# Mutating a minibinder against a Pseudomonas WYL domain-containing protein

Target, a WYL domain-containing protein from Pseudomonas: MPSHSTRQTLARQWAILTLLPDTGPGLNARVLQQLLLGVGHDTSKRTVERDLLELSKVFPLRCEDQSLPYSWSWQPGCKPVSTCPADPIALPEQPRPTAIEPRHIRVAFKAEPRLTQDFAQTFGVSDLTLEPTPEGDTLACATLEDTPMLLHWLLSQAGSLRVQAPAALREAMLARLRKGLELHEQ

Starting minibinder: MSEKEENFEAMDGFRFMVRALENGIPEKKAMELFLKEGKKKYGKNPSPGYKKAYKYFKKKFNQ

Folding the sequences together gives this model.
Amino acid sequence: MPSHSTRQTLARQWAILTLLPDTGPGLNARVLQQLLLGVGHDTSKRTVERDLLELSKVFPLRCEDQSLPYSWSWQPGCKPVSTCPADPIALPEQPRPTAIEPRHIRVAFKAEPRLTQDFAQTFGVSDLTLEPTPEGDTLACATLEDTPMLLHWLLSQAGSLRVQAPAALREAMLARLRKGLELHEQ
Amino acid sequence: MSEKEENFEAMDGFRFMVRALENGIPEKKAMELFLKEGKKKYGKNPSPGYKKAYKYFKKKFNQ
């Protein structure tokens, strides 16, 4: 049975690799610590710094060390995110641990106001915020449990919304839509 | 092999290992499955990207 700390370490390090940008300003360890907390990795700034150093030996990461705090990113053009053939069907099926504290995520998407109200009613969110956008639609943000029903509902409305965050959810949407397009354009 | 292809292979291997451990597969078995998967996907023993990830995991597992 794998050690609890090794499994947690690798899962956290994977999250770091997906969070680091390959364009624009990088992320410092404190910002990365906060982002990791938001996706369920409660860790210290010092642990994040150690992770970044370890990962930099395997992946082409860049550290901007001309000023403090140090800023980390992928070397430009080296992040293999959208070229990875995501195979959402390659999920190993296993019982998820019975959640004592279900995971929550912060979701942001753009849609017309009627759809944002339907979203709030469907998922019973209590912290929904709505901001108008220059394009005339509404940016909805809420914190809710990360469940398969969330992805399924978003897919059912895929012609009427744009997921902005989190990146994992947006990529899951894009992977399904790309596959659907490929199948229908043969 | 381009650096981009090597990075893709290494990150794919990392994703595989993380998923294997999340599914409760013991470290020794996960390493065996990792090597089989890399050979199946890339036809090499091991591919350059998979080799980098393998060395990292071996160090992490104290093997």

All structures and effects described here are model predictions, and none has been tested experimentally.

## The binder's three helices

The first variant changed binder Phe8 to Tyr and Ala10 to Ile, in helix 1, where they lay against target Pro80 and Phe59 respectively. Predicted binding deteriorated. Both contacts survived and Ile10 also reached target Val58, but the binder shifted and its Phe14 lost target Leu10 and Gln13. The added bulk may have unseated the helix.

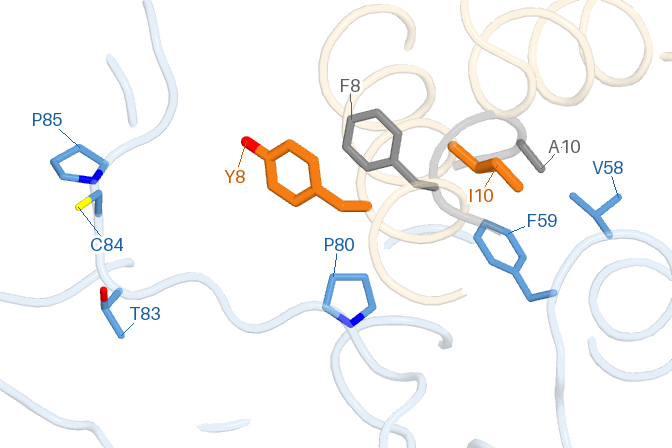
Phe8 to Tyr and Ala10 to Ile near target Val58, Phe59 and Pro80, with old side chains gray, new ones orange and target residues blue. Only one of the repeated predictions is pictured each time, with dashes for its possible hydrogen bonds; the text counts only contacts that most of the models share.

Next came Glu27 to Arg, in helix 2, and Tyr56 to Glu, in helix 3. Glu27 had touched target Pro2 and hydrogen-bonded to the Ser3 backbone; Tyr56 had hydrogen-bonded to target Gln13 and Glu54 and rested against Val58. Modelled binding went down sharply, and no reliable bound arrangement emerged. Replacing a ring with an acid beside target Glu54 was a plausible cause, though Arg27 could have contributed.

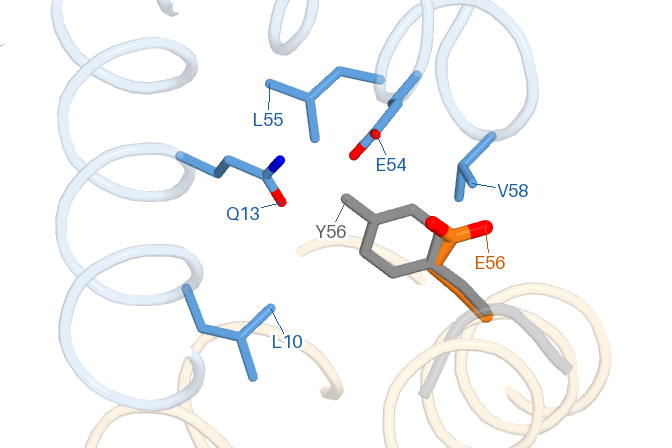
Tyr56 to Glu, overlaid on the parent's pose, near target Gln13, Glu54 and Val58.

Binder Glu3, which grazed target Pro60 and Cys78 from helix 1, became Gln. This left predicted binding intact. Gln3 still brushed target Pro60, and the charge seemed to matter little at this edge.

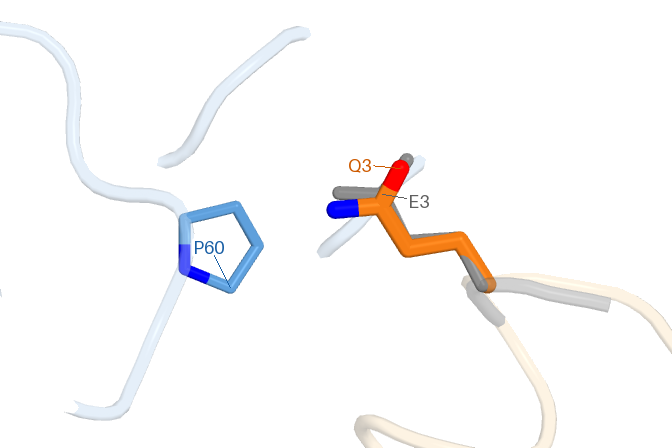
Glu3 to Gln beside target Pro60.

Tyr56 to Thr altered only the binder residue spanning target Gln13, Glu54 and Val58. The modelled interaction was strongly disfavoured. Thr56 formed neither hydrogen bond and scarcely reached target Val58, suggesting that a hydroxyl was no substitute for the whole aromatic side chain.

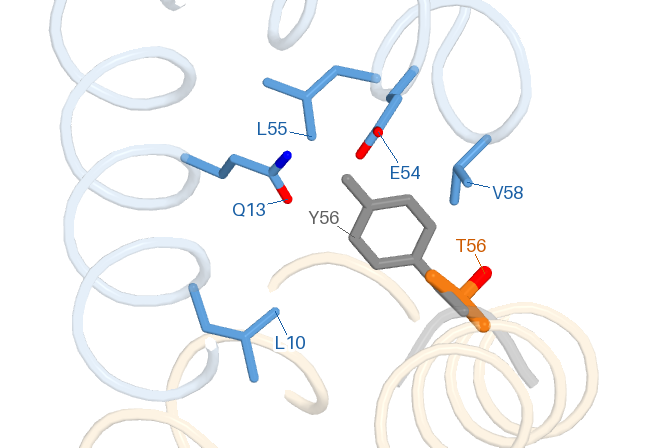
Tyr56 to Thr near target Gln13, Glu54 and Val58.

## Helix 1 and its surroundings

With the starting design still the parent, Phe8, against target Pro80, became Arg. Predicted binding persisted essentially unchanged. Arg8 kept that contact and added target Thr83, so its aliphatic stem could apparently stand in for the ring.

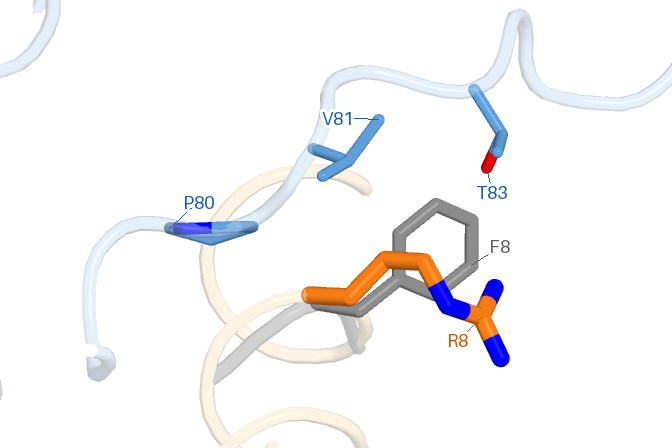
Phe8 to Arg near target Pro80, Val81 and Thr83.

Met17 to Glu and Ile25 to Val changed a helix 1 residue and a loop residue that skimmed target Leu10 and Pro2 respectively. Computed binding stayed put. Neither replacement held a steady contact, but there had probably been little to lose.

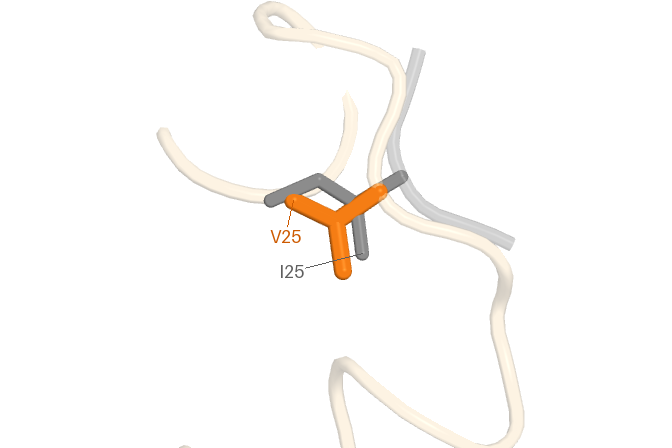
Ile25 to Val, with no target residue close enough to draw.

The next variant paired Asn7 to Ser, against target Pro60, with Lys36 to Arg, at a helix 2 position without lasting target contact. This raised predicted binding, and the variant became the parent. The binder resettled, with Ser7 touching target Pro60 and Pro80 and hydrogen-bonding to the Cys78 backbone, while binder Lys52 lost its backbone hydrogen bond to target Val58. A small polar residue may have fitted better between these loop prolines. Arg36 remained out of contact, but neither mutation was tested alone.

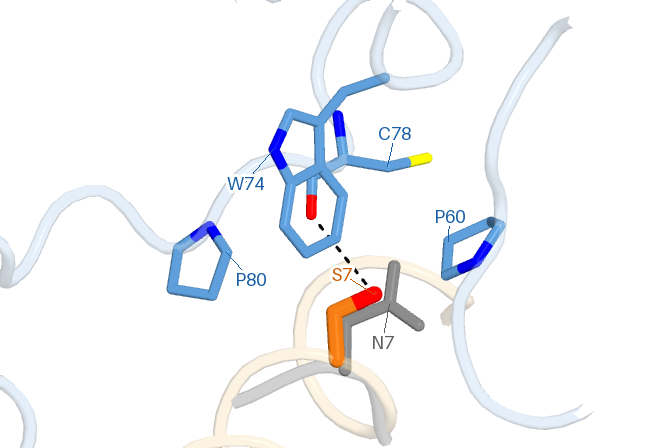
Asn7 to Ser among target Pro60, Trp74, Cys78 and Pro80.

## Around target Trp14 and Val58

Binder Arg15, lying against target Trp14 from helix 1, became Phe. The modelled interaction was largely unaffected. Phe15 kept the contact despite some repositioning, so this tryptophan seemed to accept either a ring or a long charged side chain.

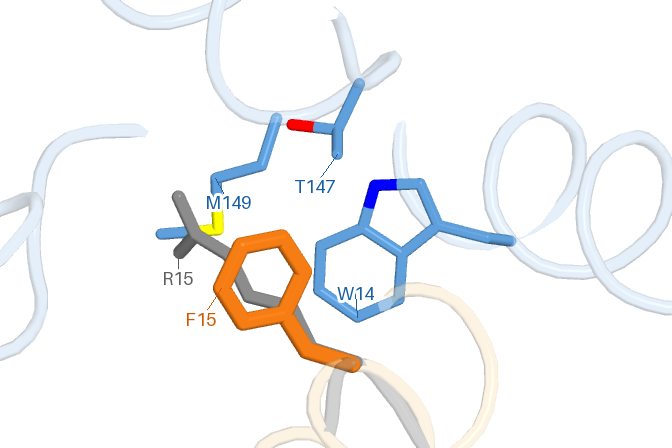
Arg15 to Phe near target Trp14, Thr147 and Met149.

Arg15 to Phe was then combined with Lys52 to Glu, at a helix 3 position now only brushing target Val58. Predicted binding deteriorated. The binder moved, Phe15 touched target Trp14 and Pro148, and Glu52 grazed target Lys57 and Val58. Because Phe15 alone had been neutral, suspicion fell on Glu52 or the combination, though the contacts offered no clear explanation.

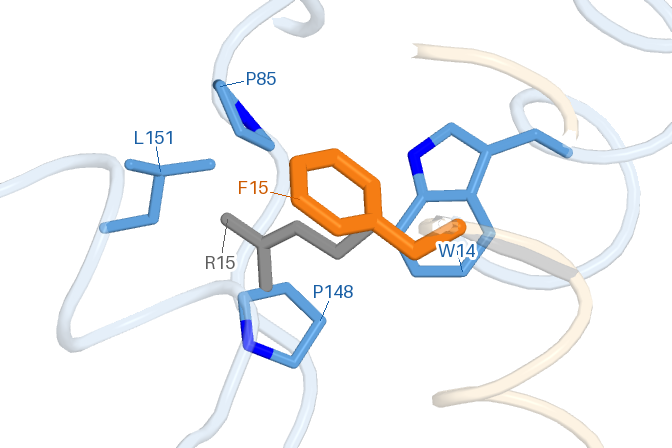
Arg15 to Phe near target Trp14, Pro85 and Pro148.

Phe14 to Ser changed the helix 1 residue nestled among target Leu10, Gln13, Trp14, Leu17, Leu55 and Phe59. Computed binding went down steeply, leaving no dependable model of the complex. A small polar side chain presumably left this mostly hydrophobic pocket unfilled.

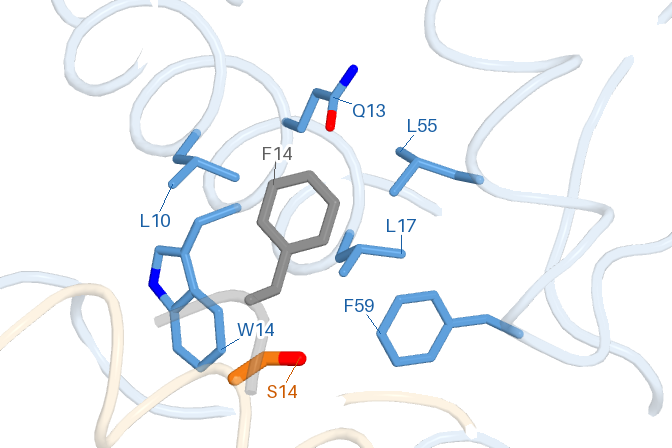
Phe14 to Ser amid target Leu10, Trp14, Leu17, Leu55 and Phe59.

Arg15 to Lys, beside target Trp14, came with Tyr56 to Lys, beside target Gln13, Glu54 and Val58. The pair greatly lowered predicted binding. Yet Lys15 kept target Trp14 and formed a salt bridge with Glu145, while Lys56 kept target Gln13 and Val58 and formed one with Glu54. The binder shifted, and its Ser7 lost target Pro80. Exposed salt bridges often contribute little and may not have compensated for the tyrosine ring, although Lys15 could have shared the blame.

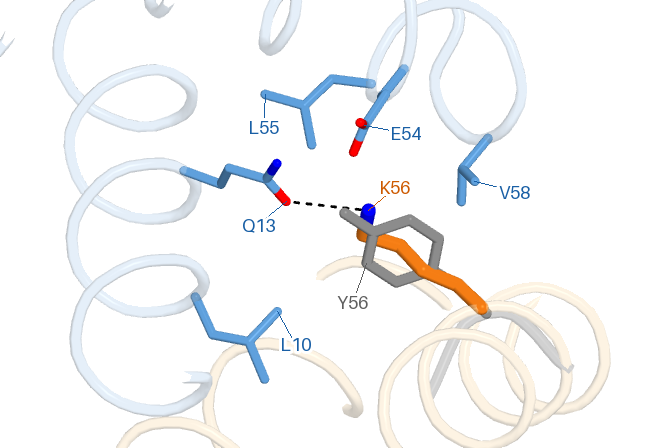
Tyr56 to Lys near target Gln13, Glu54 and Val58.

## Helices 1 and 3 across the target's N-terminal region

Binder Phe61, touching target Thr6 and Leu10 from helix 3, became Met. The modelled interaction was about the same. Met61 retained only target Thr6, which binder Glu27 now also touched. A flexible hydrophobic residue apparently sufficed here.

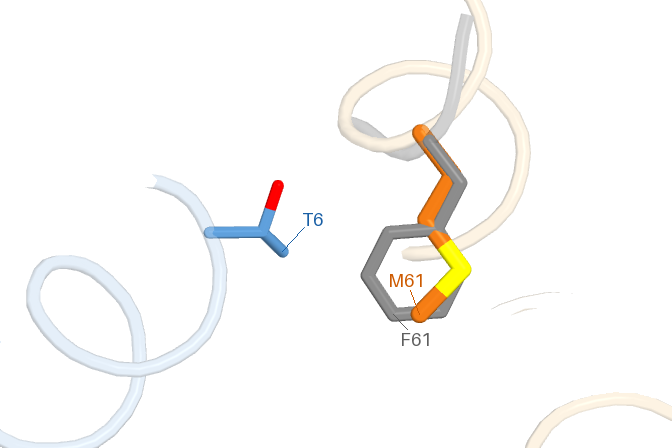
Phe61 to Met beside target Thr6.

Lys52 to Tyr and Tyr56 to Ser changed both the binder residue skimming target Val58 and its neighbour spanning target Gln13, Glu54 and Val58. Predicted binding deteriorated severely, with no credible docked arrangement. Losing the ring at 56 was the likeliest cause, and a tyrosine one turn away did not rescue it.

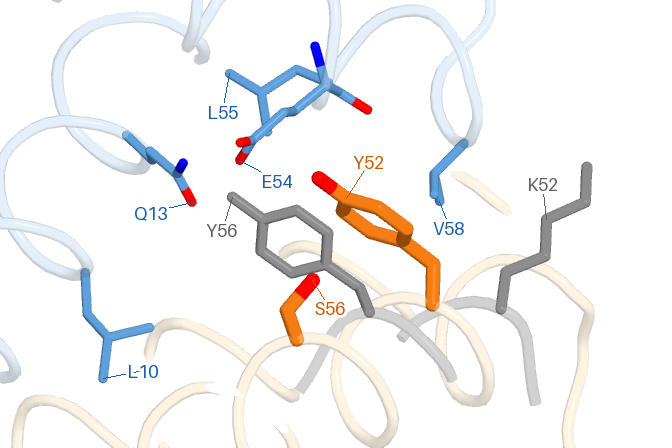
Tyr56 to Ser and Lys52 to Tyr, with target Gln13, Glu54 and Val58.

Phe14 to Ile revisited the pocket lined by target Leu10, Trp14, Leu17, Leu55 and Phe59. Computed binding went far down. Ile14 reached only target Trp14 and Phe59, and in the displaced binder Ser7 lost its backbone hydrogen bond to target Cys78. Hydrophobicity alone seemed insufficient without phenylalanine's size and flat shape.

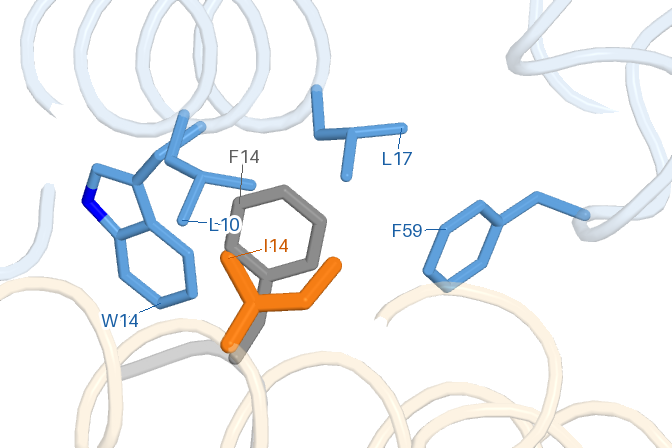
Phe14 to Ile near target Leu10, Trp14, Leu17 and Phe59.

Phe8 to Tyr was then made alone; in this parent, Phe8 lay against target Asp127. The mutation left predicted binding intact, with Tyr8 meeting target Pro80 instead. This pointed to Ile10 as the first variant's likely problem, although the parents differed.

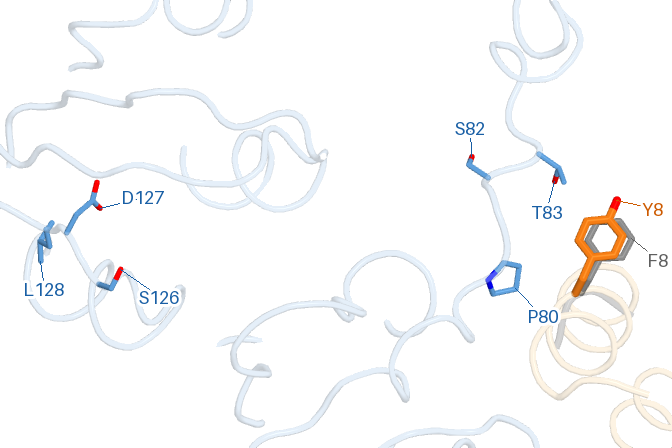
Phe8 to Tyr near target Pro80, Thr83 and Asp127.

Binder Lys60, salt-bridged to target Glu54 from helix 3, became Met. The modelled interaction was favoured, and the mutation was kept. Met60 settled against target Thr6 and Leu10. As the binder adjusted, its Met11, Met17 and Val18 gained target Phe59, Leu10 and Trp14 respectively. Extra nonpolar packing probably outweighed the losses, which included the salt bridge and binder Tyr56's hydrogen bond to target Glu54.

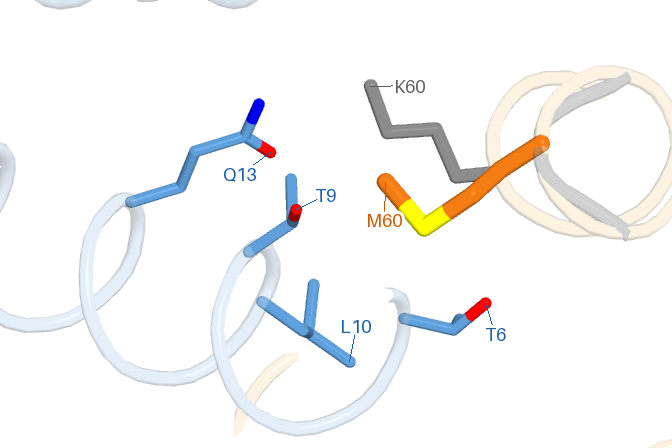
Lys60 to Met near target Thr6, Thr9, Leu10 and Gln13.

## The interface as a whole

The best design carried Asn7 to Ser, Lys36 to Arg and Lys60 to Met. It had a confidently modelled interface and better predicted binding than the start.

Final minibinder: MSEKEESFEAMDGFRFMVRALENGIPEKKAMELFLREGKKKYGKNPSPGYKKAYKYFKKMFNQ

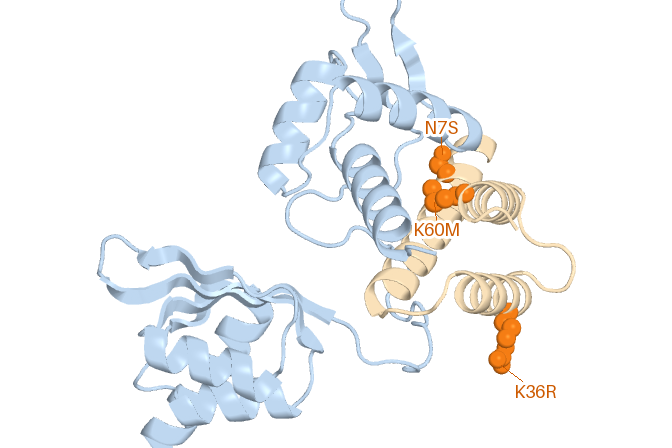
The final complex, with the target pale blue, the binder pale orange and the mutated side chains as orange spheres.

The predictions favoured two aromatic anchors on the binder: Phe14 in the pocket formed by target Leu10, Trp14, Leu17, Leu55 and Phe59, and Tyr56 against target Gln13, Glu54 and Val58. Every variant replacing either fared far worse. Around them, the models preferred nonpolar coverage of target Leu10 and Trp14, with methionine over lysine at binder position 60. Binder Met11 and Val18 contributed to that surface but were never varied. Small, polar Ser7, introduced alongside Arg36, appeared to suit the target's Pro60 and Cys78 to Pro80 loops.

Binder positions 3, 8, 15, 17, 25 and 61 each tolerated substitution without predicted gain. The models argued chiefly against giving up either anchor's ring, even in exchange for a salt bridge, and more tentatively against bulk at position 10 or an acid at 52.